# Substitutions in a helical minibinder against a Panagrolaimus BTB domain-containing protein

The surface that the binder covers lies toward the C-terminal end of the target chain, on a set of helices and their adjoining loops. It mixes aromatic and aliphatic side chains with amides and charges of both signs. The target is a BTB domain-containing protein from Panagrolaimus, and the sequence here may be just one domain of it.

Target sequence: MKEKSDNCVEIIEFNPEIVEKMIEFCESDDIKEYENCEEDLFKIAHKYEILVLMEFAVEKMAESLSFSNIEARLQIANLYDLKEFKKWCMQFVFRNNIEIEY

Starting minibinder, 86 residues: MSAADMSRLLQALAIAAKVVAMEPDAESLGLVKQLTDQLKRVLRKQDPDMSDPRARRRMSLADQIYAAAEKGDAKRIHRLIKKLLQ

Folding the sequences together gives this model.
Amino acid sequence: MKEKSDNCVEIIEFNPEIVEKMIEFCESDDIKEYENCEEDLFKIAHKYEILVLMEFAVEKMAESLSFSNIEARLQIANLYDLKEFKKWCMQFVFRNNIEIEY
Amino acid sequence: MSAADMSRLLQALAIAAKVVAMEPDAESLGLVKQLTDQLKRVLRKQDPDMSDPRARRRMSLADQIYAAAEKGDAKRIHRLIKKLLQ
Repeated sequence: MKEKSDNCVEIIEFNPEIVEKMIEFCESDDIKEYENCEEDLFKIAHKYEILVLMEFAVEKMAESLSFSNIEARLQIANLYDLKEFKKWCMQFVFRNNIEIEY
Repeated sequence: MSAADMSRLLQALAIAAKVVAMEPDAESLGLVKQLTDQLKRVLRKQDPDMSDPRARRRMSLADQIYAAAEKGDAKRIHRLIKKLLQ
């Protein structure tokens, strides 16, 4: 295959560590250390249209959801039209509040 | 209710309101309504006399945030959330 002129430009926009994790996933269908990389993994998977990696990243974003990261994840959900993930985030906000008083 | 529970409720309201500011829809506006109502109920339970100026301020901000969310006024929503959180 001839080397594409835009290949380097596309990779440059991501931290080399994220690129290495994408390659790891493509080689082994898993990523050993994805903590704190879930959002970047989704973005790189979306850019390169790696559907299985996108599904992996969404699953990991949902599993690690917290009040410290939910704003960024909701922005991703809106930007990429992730309707089911957005519902999960909204339910997380509701479930993690004080119960309605009687 | 603990101070941590109040902080979580304020953060949840801020998050819900920011979602409305980004992309208004009935689901997110409904969540803002639920959370502002819940905040007001908690504030009245903790301080029935409304003697704490901070509680009075939060009560007023809750009403203003819902009103801004209803109108989709993103700039006002963000200003109000800043005041709500400090």

Every structure and binding effect described here is computed, and nothing has been measured. Each step makes a substitution in the reference, meaning the best design so far, and is judged against it. The starting design is the first reference.

## Step 1: Q38E

Q38E, in the binder's second helix, is predicted to impair binding. It turns a neutral amide into a negative charge of nearly the same shape. Neither version can be placed on the target with confidence, so there are no reliable contacts to explain the loss. Q38 stays.

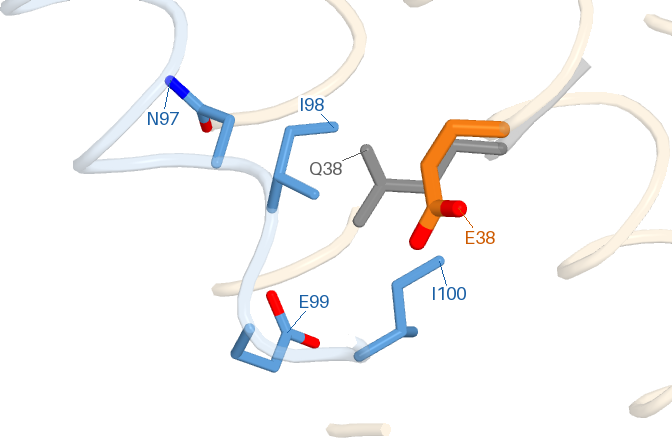
Binder substitution Q38E, with the old side chain in gray, the new one in orange and target residues N97, I98, E99 and I100 in blue. These views use one predicted model apiece and draw its polar contacts as dashes; the text goes by what most predictions agree on, which may be fewer bonds.

## Step 2: I15F

In the first helix, I15F is also predicted to impair binding. An aromatic ring needs more room than isoleucine, but with the binder's position uncertain before and after, we cannot say that crowding is the cause. The reference keeps I15.

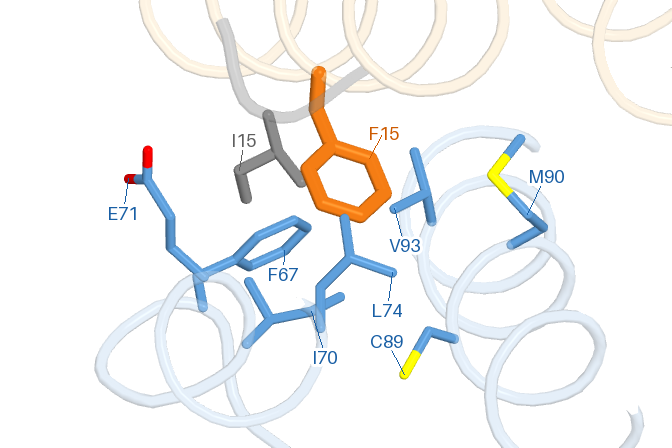
Binder substitution I15F with target residues including F67, I70, L74, M90 and V93.

## Step 3: Q34E

Predicted binding is essentially unchanged by Q34E. With this extra acid on the second helix, the binder still has no well-defined placement, and the starting design remains the reference.

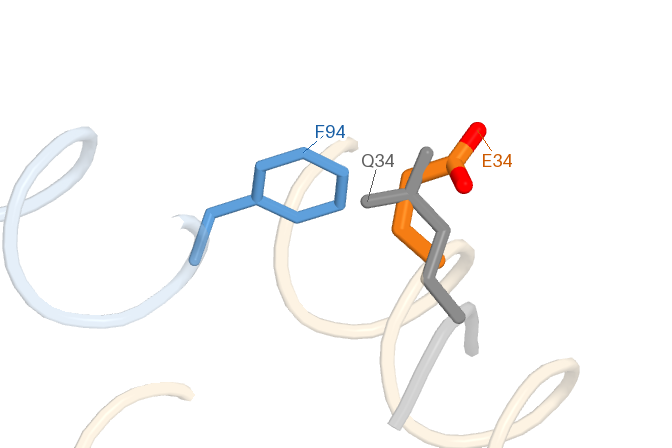
Binder substitution Q34E with target F94.

## Step 4: A12S

A12S, in the first helix, is predicted to improve binding greatly. The binder now takes up a defined position, in which S12 forms a hydrogen bond with target N97. Serine adds only a hydroxyl to alanine, so the likely explanation is that it gives the target's amide a partner while staying small enough for the helices to sit close together. This design becomes the reference.

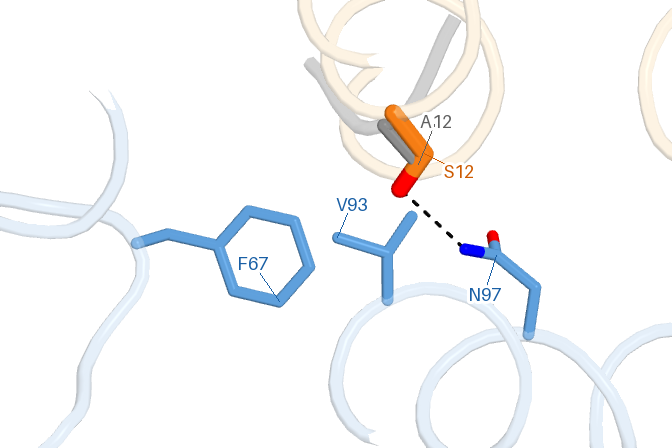
Binder substitution A12S with target F67, V93 and N97.

## Step 5: D5P

Near the start of the first helix, D5P is predicted to impair binding. Proline rests against target I100 as the aspartate does, but a turn further along, binder R8 loses its hydrogen bond to the backbone of target N96. Proline restricts the backbone and lacks an amide hydrogen, so it may distort this end of the helix. The lost bond could be a symptom of that distortion. D5 is retained.

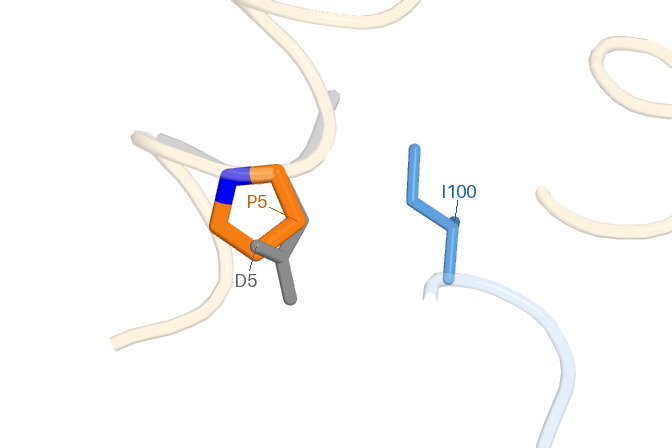
Binder substitution D5P with target I100.

## Step 6: S12Y

S12Y is predicted to impair binding severely. Where serine offers a hydrogen bond to target N97, tyrosine leaves the whole binder without a reliable placement. Both carry a hydroxyl, but tyrosine holds it at the far end of a large ring. Taken with the alanine of the starting design, this suggests that the site needs a polar group close to the backbone. The reference keeps S12.

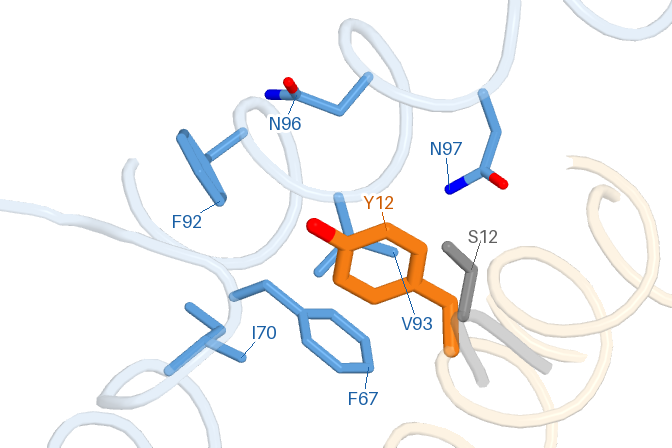
Binder substitution S12Y with target residues including F67, V93, N96 and N97.

## Step 7: K45R

K45R makes no appreciable difference to predicted binding. Late in the second helix, lysine and arginine alike only graze target E101. The charge is conserved and the contact remains marginal, which fits the neutral result. K45 stays.

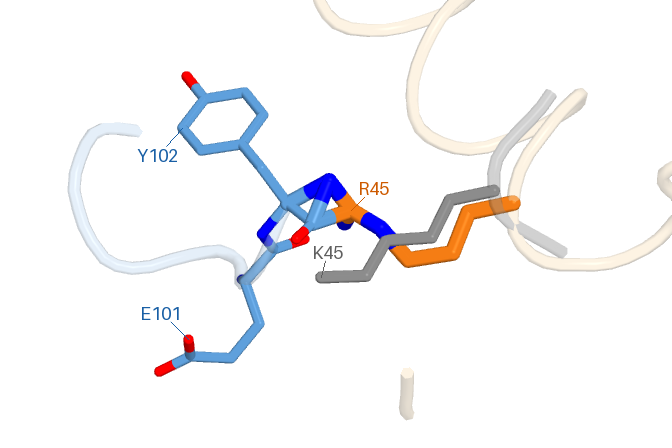
Binder substitution K45R with target E101 and Y102.

## Step 8: Q34H

Q34H is predicted to improve binding. Both glutamine and histidine lie against target F94 from the second helix, so the partner is the same. A flat imidazole ring may fit the phenyl ring better than a flexible amide does, though the contacts alone do not establish this. Glutamate, which adds no ring, made no difference here, albeit in a binder that had no settled position. Q34H joins A12S in the reference.

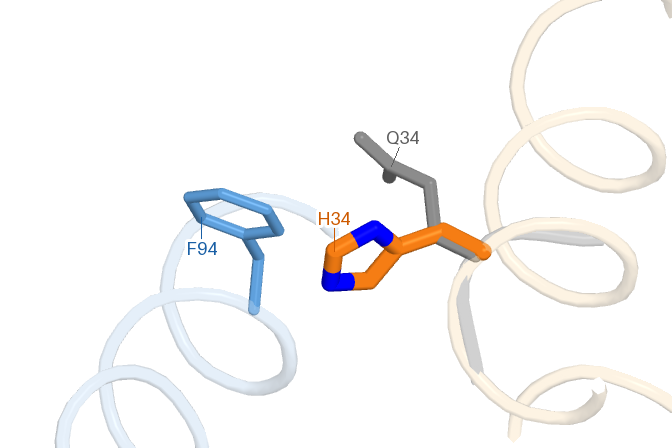
Binder substitution Q34H with target F94.

## Step 9: L35N

At the next position along, L35N is predicted to impair binding sharply. Leucine packs against target N97, whereas asparagine forms a hydrogen bond with it, and the interface shifts more widely. Binder I15, K18 and M22 gain contact with target V93, E71 and L74, respectively. Meanwhile binder R8 leaves target F67, binder E27 leaves target K87, and binder Q38 loses its hydrogen bond to target E101.

Leucine's nonpolar bulk probably helps seat the two helices, and a new hydrogen bond, which carries the cost of stripping water from both partners, does not appear to replace it. L35 is kept.

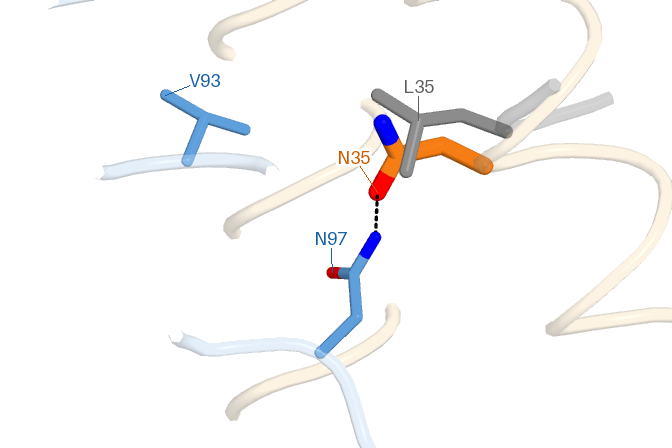
Binder substitution L35N with target V93 and N97.

## Step 10: Q11K

With Q11K, predicted binding stays about level. Either side chain reaches from the first helix to lie against target F67. The ring probably meets the methylene groups that both residues share, leaving the tip free to vary. The reference is unchanged.

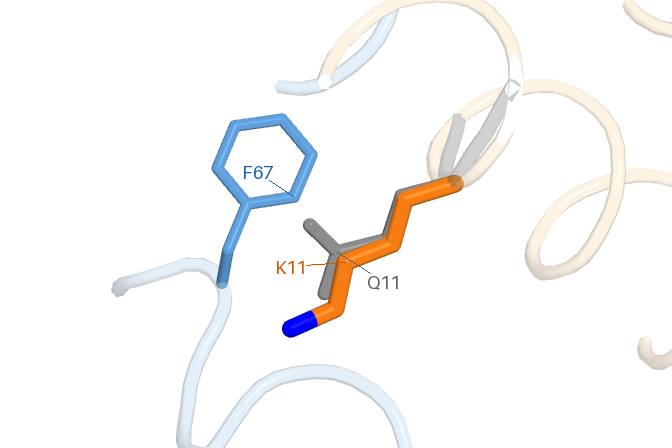
Binder substitution Q11K with target F67.

## Step 11: V19A

V19A, late in the first helix, is predicted to improve binding. Valine contacts target L74; alanine instead sits against target M90, and its backbone forms a hydrogen bond with target K86. Binder M22 takes over the contact with target L74, and binder S28 also meets target M90.

The smaller side chain seems to let this end of the binder settle closer. The gain comes despite two apparent costs: binder E23 approaches the like-charged target D81, and binder Q38 loses its hydrogen bond to target E101. The reference is now A12S+Q34H+V19A.

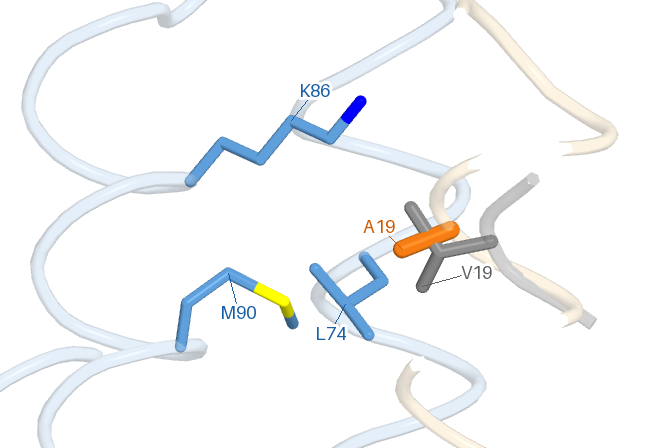
Binder substitution V19A with target L74, K86 and M90.

## Step 12: R41A

R41A leaves predicted binding much as it is. The arginine, on the second helix, forms a salt bridge with target E101, while alanine only brushes target Y102. Binder Q38 also loses its packing against target E101, and binder R8 its hydrogen bond to the backbone of target N96. These interactions apparently add little net stability, perhaps because water competes well for polar groups at the rim. With no gain, R41A is not carried forward.

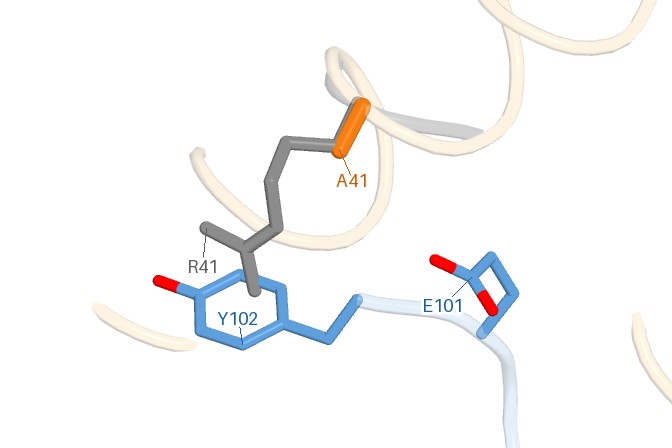
Binder substitution R41A with target E101 and Y102.

## Step 13: K18A

K18A is likewise neutral for predicted binding. The salt bridge from the first helix to target E71 disappears, alanine finds no lasting partner, and binder I15 loses contact with the same glutamate. The attraction in this charge pair may be roughly cancelled by the cost of desolvating and ordering a lysine. K18 remains.

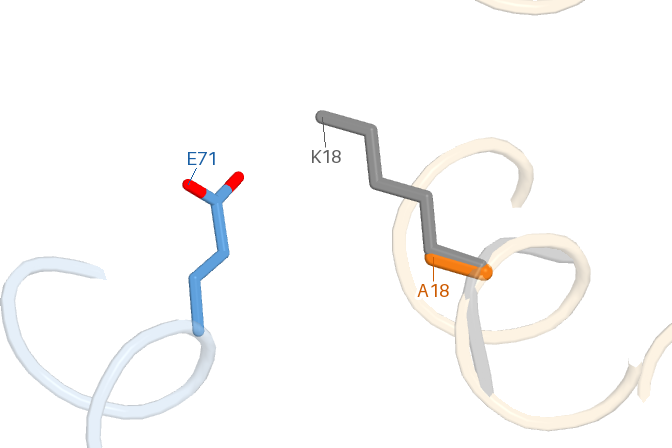
Binder substitution K18A with target E71.

## Step 14: Q38L

Predicted binding holds steady with Q38L. Glutamine forms a hydrogen bond with the backbone of target N97 and lies against target E101; leucine gives up the bond and packs against target I100 and E101. This looks like an even trade of polar for nonpolar contact. The earlier penalty for glutamate might reflect repulsion from target E101, although that design had no reliable placement in which to check. Q38 stays.

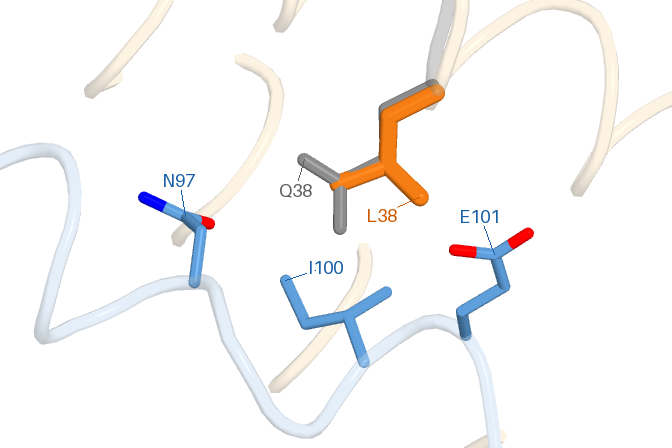
Binder substitution Q38L with target N97, I100 and E101.

## Step 15: E27K

E27K, a charge reversal at the start of the second helix, is predicted to impair binding. Glutamate lies against target K87 and M90, and lysine keeps only the methionine. Binder A19 loses its backbone hydrogen bond to target K86, while binder I15 and M22 lose contact with target E71 and N78, respectively.

New packing of binder E23 against target N78 and a restored hydrogen bond from binder Q38 to target E101 do not compensate. A positive charge near target K86 and K87 is plausibly repelled, unsettling this end of the interface. The reference keeps E27.

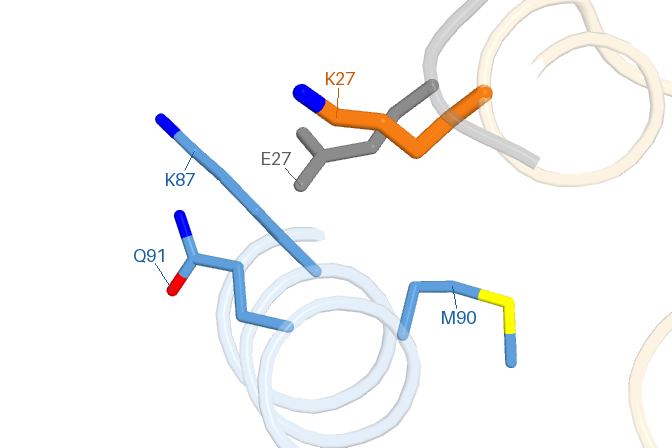
Binder substitution E27K with target K87, M90 and Q91.

## Step 16: R41M

R41M has little effect on predicted binding. Methionine exchanges the salt bridge with target E101 for packing against target Y102, which binder K45 now touches too. Binder D5, R8 and Q38 lose their packing against target I100, N96 and E101, respectively. As with alanine, the salt bridge appears dispensable, and the new packing brings no net advantage. R41 stays.

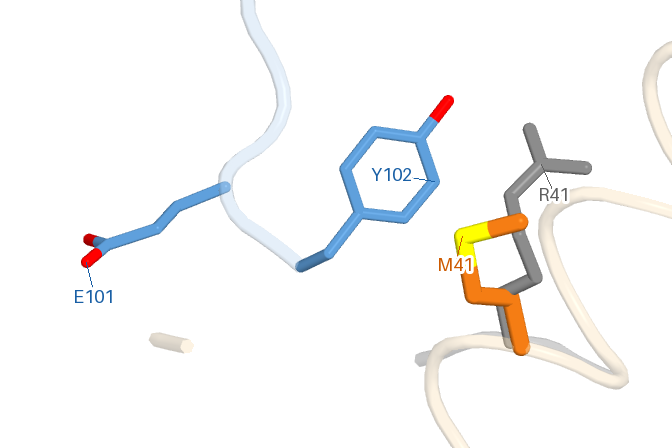
Binder substitution R41M with target E101 and Y102.

## Step 17: D5T

D5T is predicted neither to improve nor to impair binding appreciably. Threonine makes no persistent contact in place of the one with target I100, and binder L9 also leaves that residue. Binder R8 loses both its packing and its hydrogen bond with target N96. Since that bond can go without penalty, the cost of D5P more likely comes from proline's effect on the backbone. D5T is not adopted.

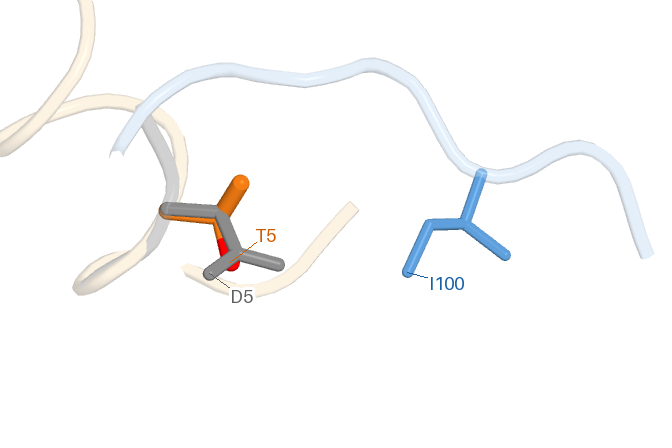
Binder substitution D5T with target I100.

## Step 18: L9K

L9K, in the first helix, gives about the same predicted binding. Leucine rests on target I100, whereas lysine only skims target N97 and E99. Binder Q38 shifts its packing from target E101 to E99, binder D5 leaves target I100, and binder R41 loses its salt bridge. This edge of the interface seems to accept several arrangements, and the reference keeps L9.

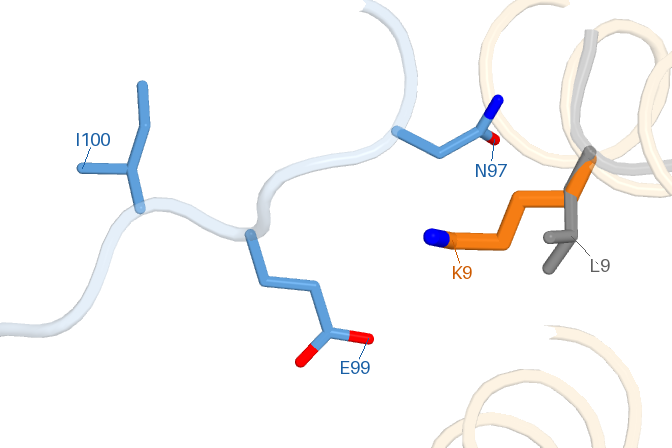
Binder substitution L9K with target N97, E99 and I100.

## The final design: A12S+V19A+Q34H

The best design overall carries A12S+V19A+Q34H. Together these substitutions are predicted to improve binding greatly over the start, and the interface is modelled with confidence.

Final sequence: MSAADMSRLLQSLAIAAKAVAMEPDAESLGLVKHLTDQLKRVLRKQDPDMSDPRARRRMSLADQIYAAAEKGDAKRIHRLIKKLLQ

The binder's first helix runs from target I100, past F67, to L74 and N78. In the following loop, binder D25 forms a salt bridge with target K86, which also hydrogen bonds to the backbone of binder A19 and E23. The second helix returns along target M90, F94 and N97 to E101.

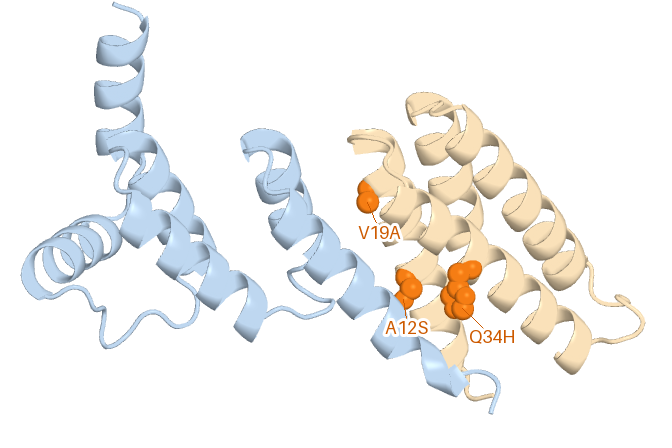
The whole final complex, with the target in pale blue, the binder in pale orange and the side chains that differ from the start as orange spheres.

## What this target wants from a binder

The predictions are most demanding around target N97. They favor a small hydrogen-bonding residue at binder position 12, where serine does far better than alanine or tyrosine, and nonpolar bulk at position 35, where leucine does far better than asparagine.

Along the neighbouring hydrophobic surface, they favor alanine over valine at binder position 19, beside target M90, and histidine at position 34, against target F94. Near target K86 and K87, they prefer glutamate to lysine at binder position 27. Binder I15, M22 and L31 supply further nonpolar packing in the model, although the last two are never varied.

The rim is more permissive. Binder positions 9, 11, 18, 41 and 45 tolerate the substitutions tried, and the salt bridges to target E71 and E101 can each be removed with little predicted effect.

Beyond that rim, the predictions argue against a large ring at binder position 12, a short polar residue at 35 and a positive charge at 27. They also disfavor proline at 5 and, on weaker structural evidence, phenylalanine at 15 and glutamate at 38. Overall they favor two closely seated helices, with small side chains where the binder approaches the target and nonpolar packing preserved around them.